# A nanobody on the face of a four-helix bundle

The surface covered by this nanobody belonged to a four-helix bundle protein from Chloroflexota. It ran along the C-terminal helix, where nonpolar side chains lay among charged ones, and extended onto the neighbouring N-terminal segment.

Target sequence: MAGEKAKNYRDLIVWQSGIQLVKDVYILTGKFTDHEKFGLANQLRRAAVSIPSNIAEGQARGNGGDFRRFLLMAIGSLAEVDTQLVLAVELGYLEPAHAASLDPQITELRMKLYALIKSLPQRV

Starting nanobody: QLQLVESGGGLVQAGGSMRLSCAASGSISGYLMGWHRQAPGKQRELVAAIFGGNAFYDDSVKGRFTISRDNTKNTVYLQMNSLKVEDTAVYYCARLDLYYASKEYWGQGTQVTVSS

Predicted structure:
């Protein structure tokens, strides 16, 4: 029961959603349209990868204080992804409709991360 | 198995209001409850969710939609005001899980059609 959670961060819905977001960010950044795309594309991909990575690290450390801290870092990385998508559209590297296709995933993942954080004990 | 049954959908004119209800066959107290919608040819998207005393809304509905729940009736509501044609979709109620997708329960959906 509790041991399975410690062993199985791959079973967490927020981790699985983070992995899917990474895949979609890689597909989307492949559509960037000029030379600067490699700089911003790489930053965007790094921010996306950090989301499931932080979730996994927080779970693997095995205590609620660390888990909450790493979930907050995952939310920070999600905010970076959102910001860098806005930047890609504003700089003309990405069509607005393509960036918007990720909005449902980003919104739902953010909500689940916050709900998960609120479900954890406040003291460790 | 937990069952969720949505009701209250139908045809409404733009600018109008509608209230959706979701009756659960078991307790919803302490769970993350959500309303999602899916328009034809589009992916299903979160509209609103409620956990404890906290409500979460997609930006497209913020200020127009209100999610609420009555734990004693195991019912979740979605009050939809200032409806737009773009709100036309099948609306799904869900009892979401904080940890596992396999423990999430979804209703069959109720159609909302907003005419101009």
């Amino acid at each position: 029961m509790a041991g399975e959670k410690a062993k199985n961060y791959r079973d967490l819905i927020v981790w699985q959603s983070g992995i899917q977001l990474v895949k979609d960010v890689y597909i989307l950044t492949g559509k960037f349209t000029d030379h600067e795309k490699f700089g911003l594309a790489n930053q965007l991909r790094r921010a996306a990868v950090s989301i499931p990575s932080n979730i996994a690290e927080g779970q693997a450390r095995g205590n609620g204080g660390d888990f909450r801290r790493f979930l907050l870092m995952a939310i920070g990385s999600l905010a970076e992804v959102d910001t860098q998508l806005v930047l890609a559209v504003e700089l003309g590297y990405l069509e607005p409709a393509h960036a918007a296709s990720l909005d449902p995933q980003i919104t739902e993942l953010r909500m689940k991360l916050y709900a998960l954080i609120k479900s954890l004990p406040q003291r460790v | 198995q937990l069952q969720l049954v949505e009701s209250g959908g139908g045809l409404v004119q733009a600018g109008g209001s509608m209230r959706l209800s979701c009756a659960a066959s078991g307790s919803i107290s302490g769970y993350l409850m959500g309303w999602h919608r899916q328009a034809p040819g589009k992916q299903r998207e979160l509209v609103a969710a409620i956990f404890g005393g906290n409500a979460f809304y997609d930006d497209s509905v913020k200020g127009r939609f209100t999610i609420s729940r009555d734990n004693t009736k195991n019912t979740v509501y979605l009050q939809m005001n200032s409806l737009k044609v773009e709100d036309t979709a099948v609306y799904y109620c869900a009892r979401l899980d904080l940890y596992y997708a396999s423990k999430e329960y979804w209703g069959q959906g109720t159609q909302v059609t907003v005419s101009s």

Every structure and every effect on binding described here was predicted by computation, not measured. Each mutant was made from the incumbent, the best design up to that point. Residues were numbered sequentially along each chain, without an antibody numbering scheme. In each contact below, the nanobody residue is named first and its target partners follow.

## CDR3 and its CDR2 neighbours

The first mutant carried aspartate in place of Tyr100, which rested on target Asp11, and arginine in place of Glu104, which formed a salt bridge with Lys112. Predicted affinity fell steeply, and no reliable binding arrangement emerged. Both replacements would have brought like charges together, a plausible cause.

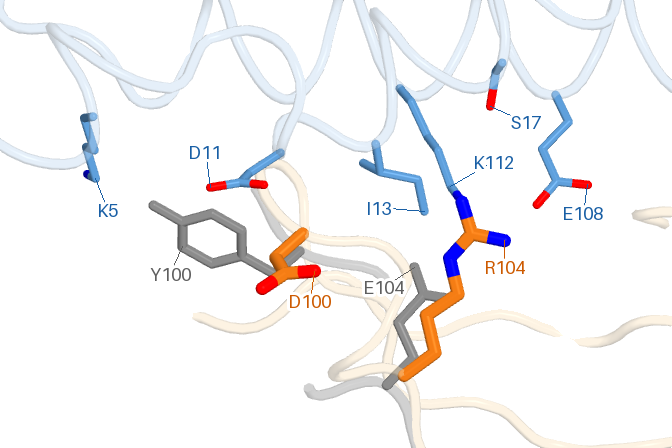
Aspartate for Tyr100 and arginine for Glu104, overlaid on the earlier pose near target Asp11 and Lys112, with old side chains gray, new ones orange and target residues blue. The close-ups each come from a single predicted structure, whose polar contacts are dashed; some don't hold up in repeat predictions, and the text doesn't count them.

Lysine replaced Tyr99, which touched target Lys5, Leu12 and Leu116 and shared a backbone hydrogen bond with Ile13, while phenylalanine replaced Ala101, also against Ile13. Predicted affinity was far lower, with the nanobody's placement uncertain. A charge among leucines or a ring in alanine's space may have fitted poorly.

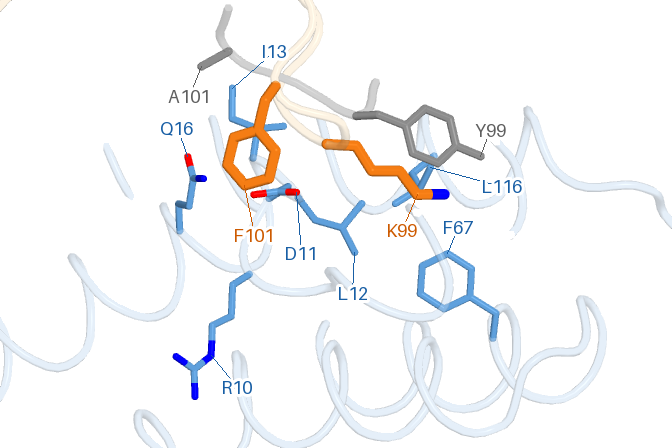
Lysine for Tyr99 and phenylalanine for Ala101, overlaid near target Leu12, Ile13 and Leu116.

Isoleucine in place of Ala49, which met target Met111, came with methionine in place of Leu98, which met Ala115 and Leu116, and isoleucine in place of the salt-bridging Glu104. A large fall in predicted affinity followed. Without a dependable structure, lost charge pairing could not be distinguished from disturbed packing.

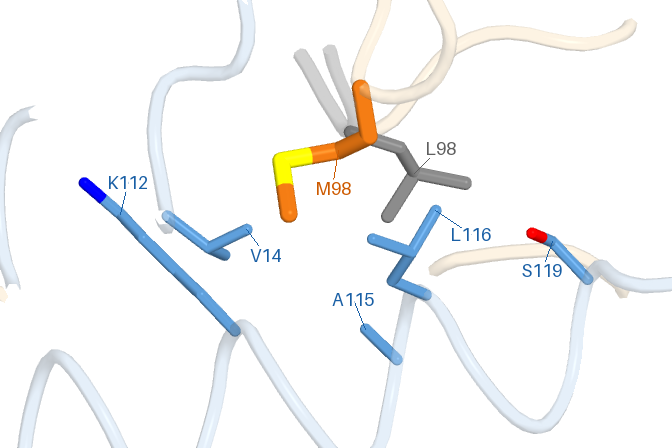
Methionine for Leu98, near target Ala115 and Leu116.

Serine then replaced Leu98, against target Ala115 and Leu116, and leucine replaced Ala101, against Ile13. Predicted affinity dropped sharply and the complex was poorly defined. Serine probably covered too little nonpolar surface, and leucine may have been crowded.

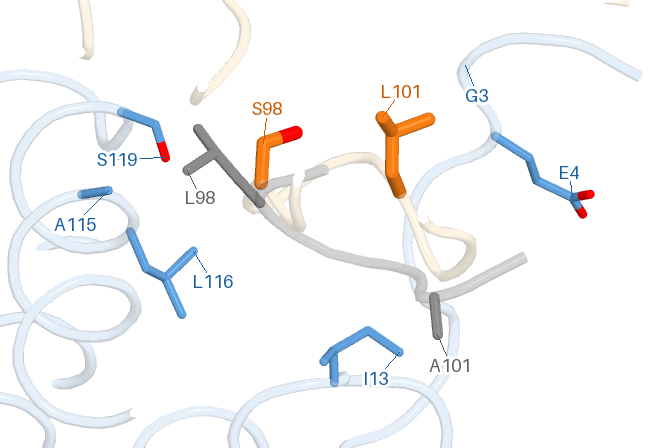
Serine for Leu98 and leucine for Ala101, near target Ile13, Ala115 and Leu116.

Another mutant had lysine in place of Phe56, which lay on target Met111 and Tyr114, and aspartate in place of Tyr100, beside Asp11. Its predicted affinity was much lower, with no trustworthy pose. Exchanging a packed ring for a charge could have been costly at either site.

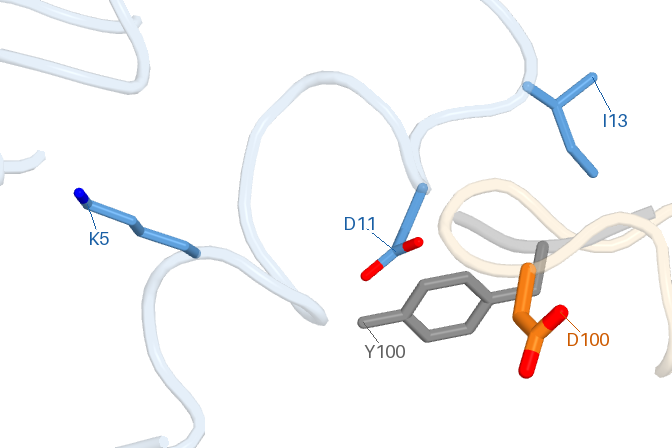
Aspartate for Tyr100, near target Lys5, Asp11 and Ile13.

Aspartate in place of Tyr100, beside target Asp11, was next paired with tryptophan in place of Tyr99, against Lys5, Leu12 and Leu116. Predicted affinity rose, and this mutant became the incumbent. Trp99 gave up the backbone bond to Ile13 but kept tyrosine's packing partners and reached Phe67 and Leu120. Asp100 only grazed Asp11, while Ala101 gained a backbone hydrogen bond to it, and His36 lost its hydrogen bond to Glu108. The larger indole ring probably filled a hydrophobic pocket more completely, although neither replacement was tested alone.

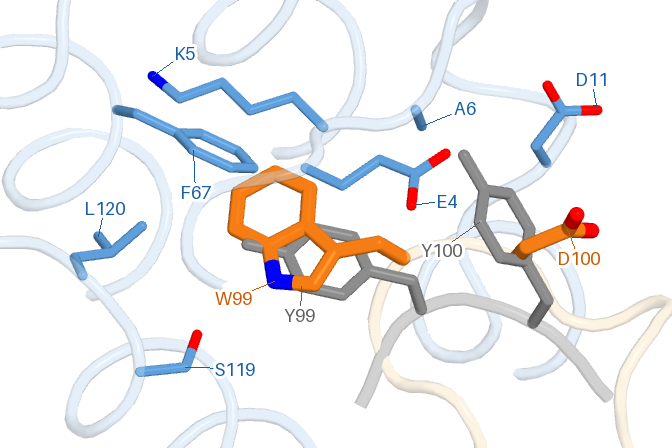
Tryptophan for Tyr99 and aspartate for Tyr100, near target Asp11, Phe67 and Leu120.

## The pocket and the helix beneath CDR2

Threonine replaced Asp58, which touched target Thr107, and glutamine replaced Trp99 in the pocket. Predicted affinity fell far below the incumbent's, and the nanobody shifted. Thr58 added contact with Pro104. Gln99 recovered the backbone bond to Ile13 but lost Lys5, Phe67 and Leu120, suggesting that the bond could not compensate for reduced packing.

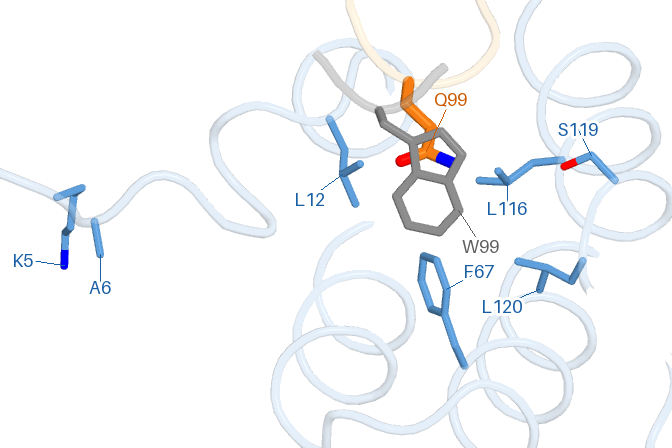
Glutamine for Trp99, near target Leu12, Phe67, Leu116 and Leu120.

Glutamine in place of Phe51, which rested on target Ser119, accompanied aspartate in place of Gly52, which had no lasting partner. Predicted affinity was lower. Neither new residue engaged the target steadily, the pose moved, and Asn54 left Lys118. The phenyl ring may have helped to seat this loop.

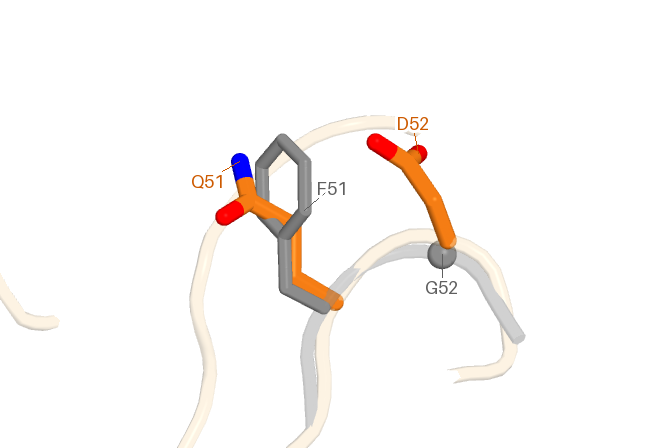
Glutamine for Phe51 and aspartate for Gly52, with the earlier nanobody overlaid on the mutant's pose.

Three adjacent positions changed together: tryptophan replaced Asp97, which brushed target Ile13; methionine replaced Leu98, on Ala115 and Leu116; and histidine replaced Trp99, in the pocket. Predicted affinity fell heavily, leaving no credible complex. The smaller, more polar histidine may have underfilled the pocket, but the other replacements could also have contributed.

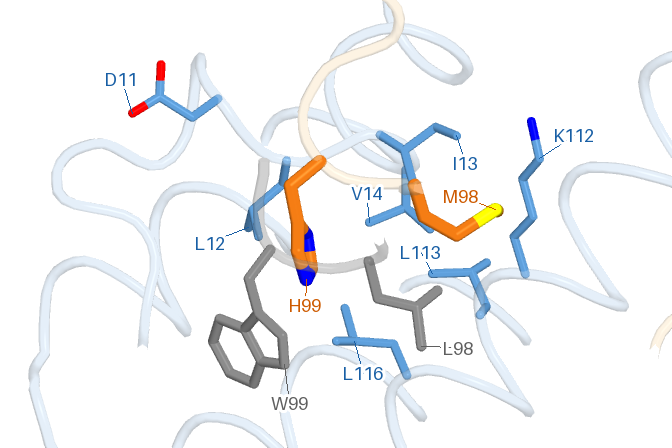
Histidine for Trp99 and methionine for Leu98, overlaid near target Leu12, Ile13 and Leu116.

Serine replaced Leu32, on target Ala115; leucine replaced Asp58, on Thr107; and threonine replaced Ala101, which touched Ile13 and bonded to the Asp11 backbone. The result was a far lower predicted affinity and an unresolved pose. Lost nonpolar contact at position 32 and crowding by the branched threonine were both possible causes.

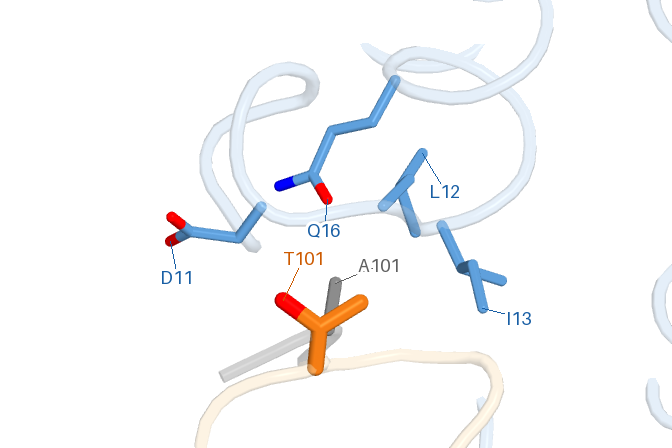
Threonine for Ala101, near target Asp11 and Ile13.

Methionine in place of Phe56, which spanned target Met111, Tyr114 and Ala115, was combined with leucine in place of Asp58, on Thr107. Predicted affinity fell. Leu58 retained Thr107, but Met56 held only Met111, and Trp99 lost Leu116 and Leu120. A flexible chain apparently covered this helix less well than a flat ring.

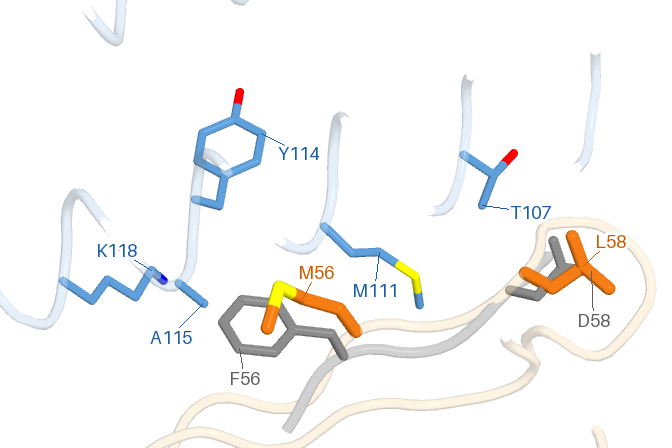
Methionine for Phe56 and leucine for Asp58, near target Thr107, Met111 and Tyr114.

Lysine replaced Phe51, against target Ser119, while tyrosine returned in place of Trp99 in the pocket. Predicted affinity was much lower, and the nanobody could not be placed with confidence. Lysine may have been repelled by target Lys118, and tyrosine offered less surface than tryptophan.

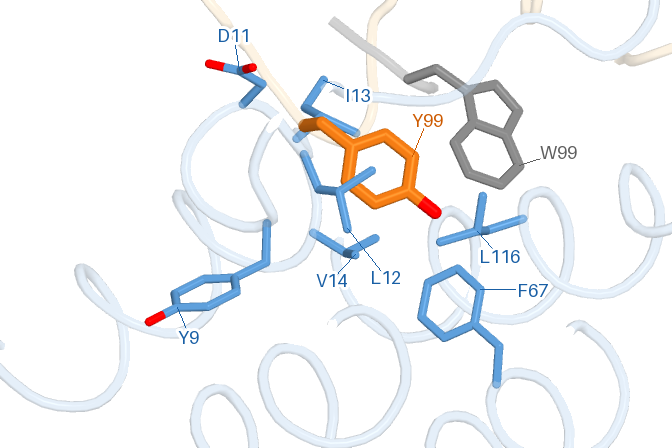
Tyrosine for Trp99, overlaid near target Leu12, Phe67 and Leu116.

The same contacts were altered by asparagine in place of Phe51 and leucine in place of Trp99. Predicted affinity fell a long way, with no reliable structure to explain it. Leucine, though hydrophobic, may have lacked the reach of an indole, but its effect was inseparable from asparagine's.

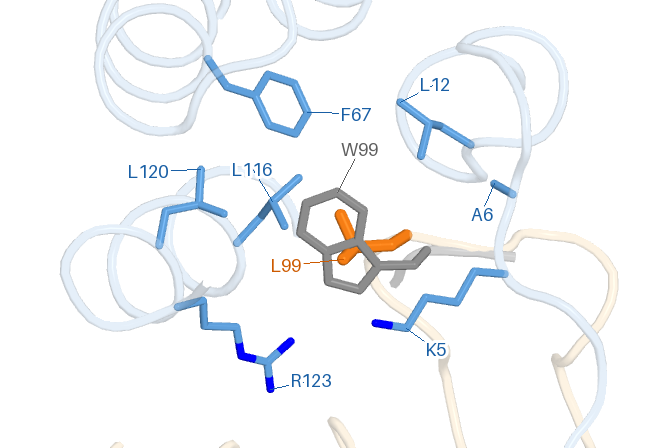
Leucine for Trp99, near target Phe67, Leu116 and Leu120.

## The CDR2 turn beside target Lys118

Glutamate replaced Phe51, on target Ser119, and aspartates replaced both the unengaged Gly52 and Asn54, which lay against Lys118. Predicted affinity was lower. Asp54 formed a salt bridge with Lys118, but Glu51 and Asp52 only skimmed the target, and Ala101 lost its backbone bond to Asp11. The ion pair may not have repaid these losses, since charged groups must shed water to meet.

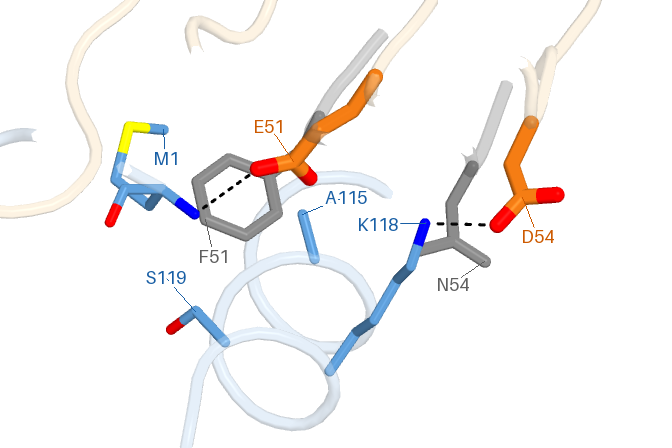
Glutamate for Phe51 and aspartate for Asn54, near target Ala115, Lys118 and Ser119.

Isoleucine in place of Phe51, on target Ser119, was joined by aspartate in place of the unengaged Gly52. Predicted affinity was higher, and both replacements passed into the incumbent. Ile51 settled against Ala115, while Asp52 lightly touched Ser119. The earlier mutant with Gln51 and Asp52 differed only at position 51, so isoleucine was favored over glutamine there, probably because it offered nonpolar packing. The contribution of Asp52 remained unknown.

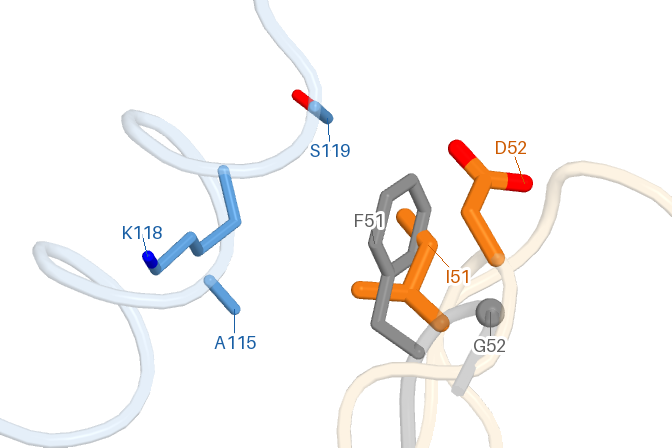
Isoleucine for Phe51 and aspartate for Gly52, near target Ala115, Lys118 and Ser119.

## The base of CDR3 and target Lys112

Threonine replaced Ser29, which had no steady partner; phenylalanine returned in place of Ile51, on target Ala115; and glutamate replaced Leu96, on Ile13. Predicted affinity rose, making this the incumbent. Glu96 kept the Ile13 contact and formed a salt bridge with Lys112, although it also approached the like-charged Glu108. Phe51 lay against Lys118 and Ser119, Thr29 grazed Ala2, and Trp99 gained a hydrogen bond to Ser119. The salt bridge was a plausible contributor, but no mutant isolated it.

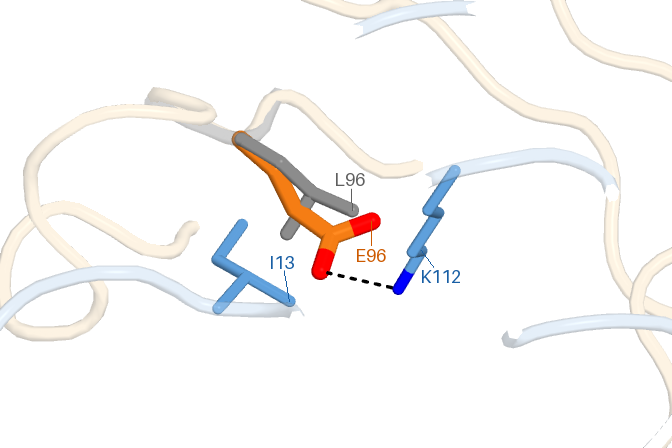
Glutamate for Leu96, near target Ile13 and Lys112.

Leucine in place of Ala49, which just reached target Met111, came with glutamate in place of Asp97, which brushed the N-terminus and Ile13. Predicted affinity fell sharply. Leu49 pressed against Met111 and Lys112, Glu97 kept only a faint contact with Ile13, and Glu96 lost its packing there. The added bulk may have displaced neighbouring contacts.

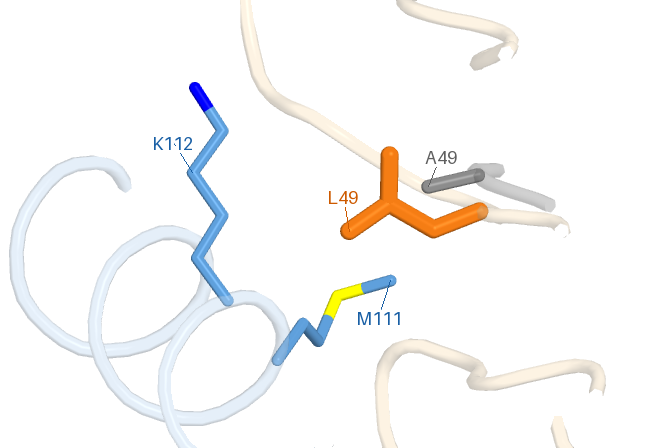
Leucine for Ala49, near target Met111 and Lys112.

Histidine replaced Glu96, the partner of target Lys112; tyrosine replaced Trp99 in the pocket; and asparagine replaced Ala101, at Asp11 and Ile13. Predicted affinity was far lower. His96 touched Lys112 without a salt bridge, Tyr99 fell short of Phe67 and Leu120, and Asn101 exchanged alanine's contacts for a hydrogen bond to Gln16. Any of these losses could have mattered.

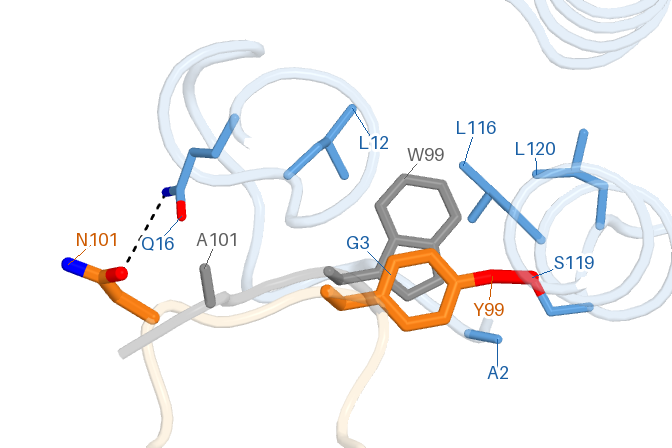
Tyrosine for Trp99 and asparagine for Ala101, near target Leu12, Gln16 and Ser119.

Glutamine in place of Phe51, on target Lys118 and Ser119, was paired with leucine in place of Glu96, at Ile13 and Lys112. Predicted affinity fell steeply as the nanobody changed position. Gln51 found no stable partner, and Leu96 met Tyr114. Removing both the ring and the ion pair probably loosened the original seating.

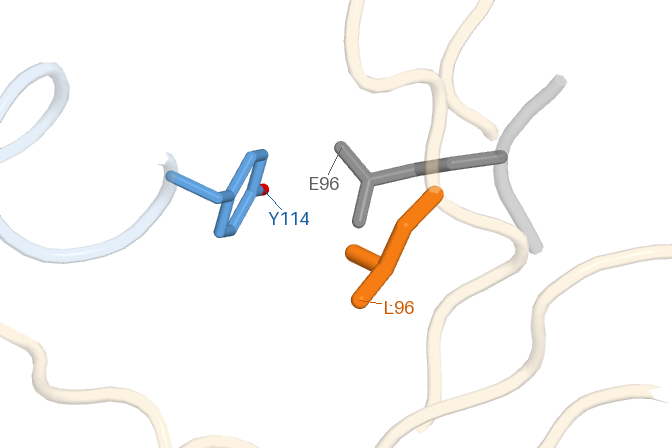
Leucine for Glu96, near target Tyr114, with the earlier nanobody overlaid on the mutant's pose.

## The interface as a whole

The best design was the mutant that introduced Thr29 and Glu96 and restored Phe51, while inheriting Asp52, Trp99 and Asp100. Its predicted affinity was far higher than the starting nanobody's, and its interface was modelled with confidence.

Best design: QLQLVESGGGLVQAGGSMRLSCAASGSITGYLMGWHRQAPGKQRELVAAIFDGNAFYDDSVKGRFTISRDNTKNTVYLQMNSLKVEDTAVYYCAREDLWDASKEYWGQGTQVTVSS

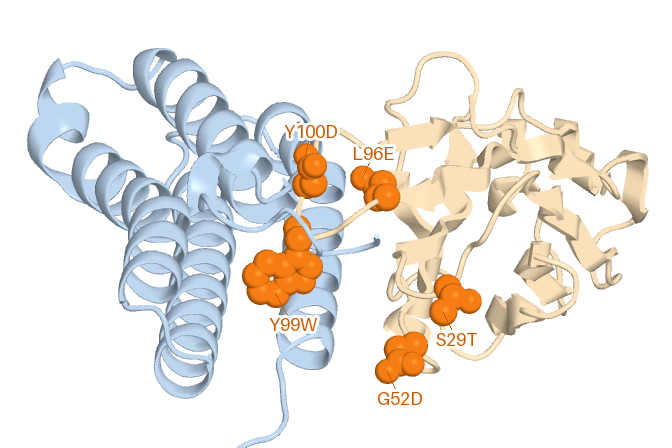
The whole complex, with the target pale blue, the nanobody pale orange and side chains that differ from the start shown as orange spheres.

The predictions favored a large aromatic side chain at nanobody position 99, where tryptophan reached target Leu12, Phe67, Leu116 and Leu120. Every mutant that removed it had far lower predicted affinity, though each carried other replacements. Along the helix, they favored leucine at 98 against Ala115 and Leu116, phenylalanine at 56 across Met111 and Tyr114, and nonpolar phenylalanine or isoleucine at 51. The preferred design also paired glutamate at 96 with Lys112 and kept small alanines at 49 and 101, the latter bonded through its backbone to Asp11.

The combinations to avoid, by the same predictions, put polar or charged residues at 51, added bulk at 49 or 101, removed the ring at 56, or took away an acidic partner of target Lys112. A new hydrogen bond or salt bridge did not ensure higher predicted affinity when existing packing was lost with it.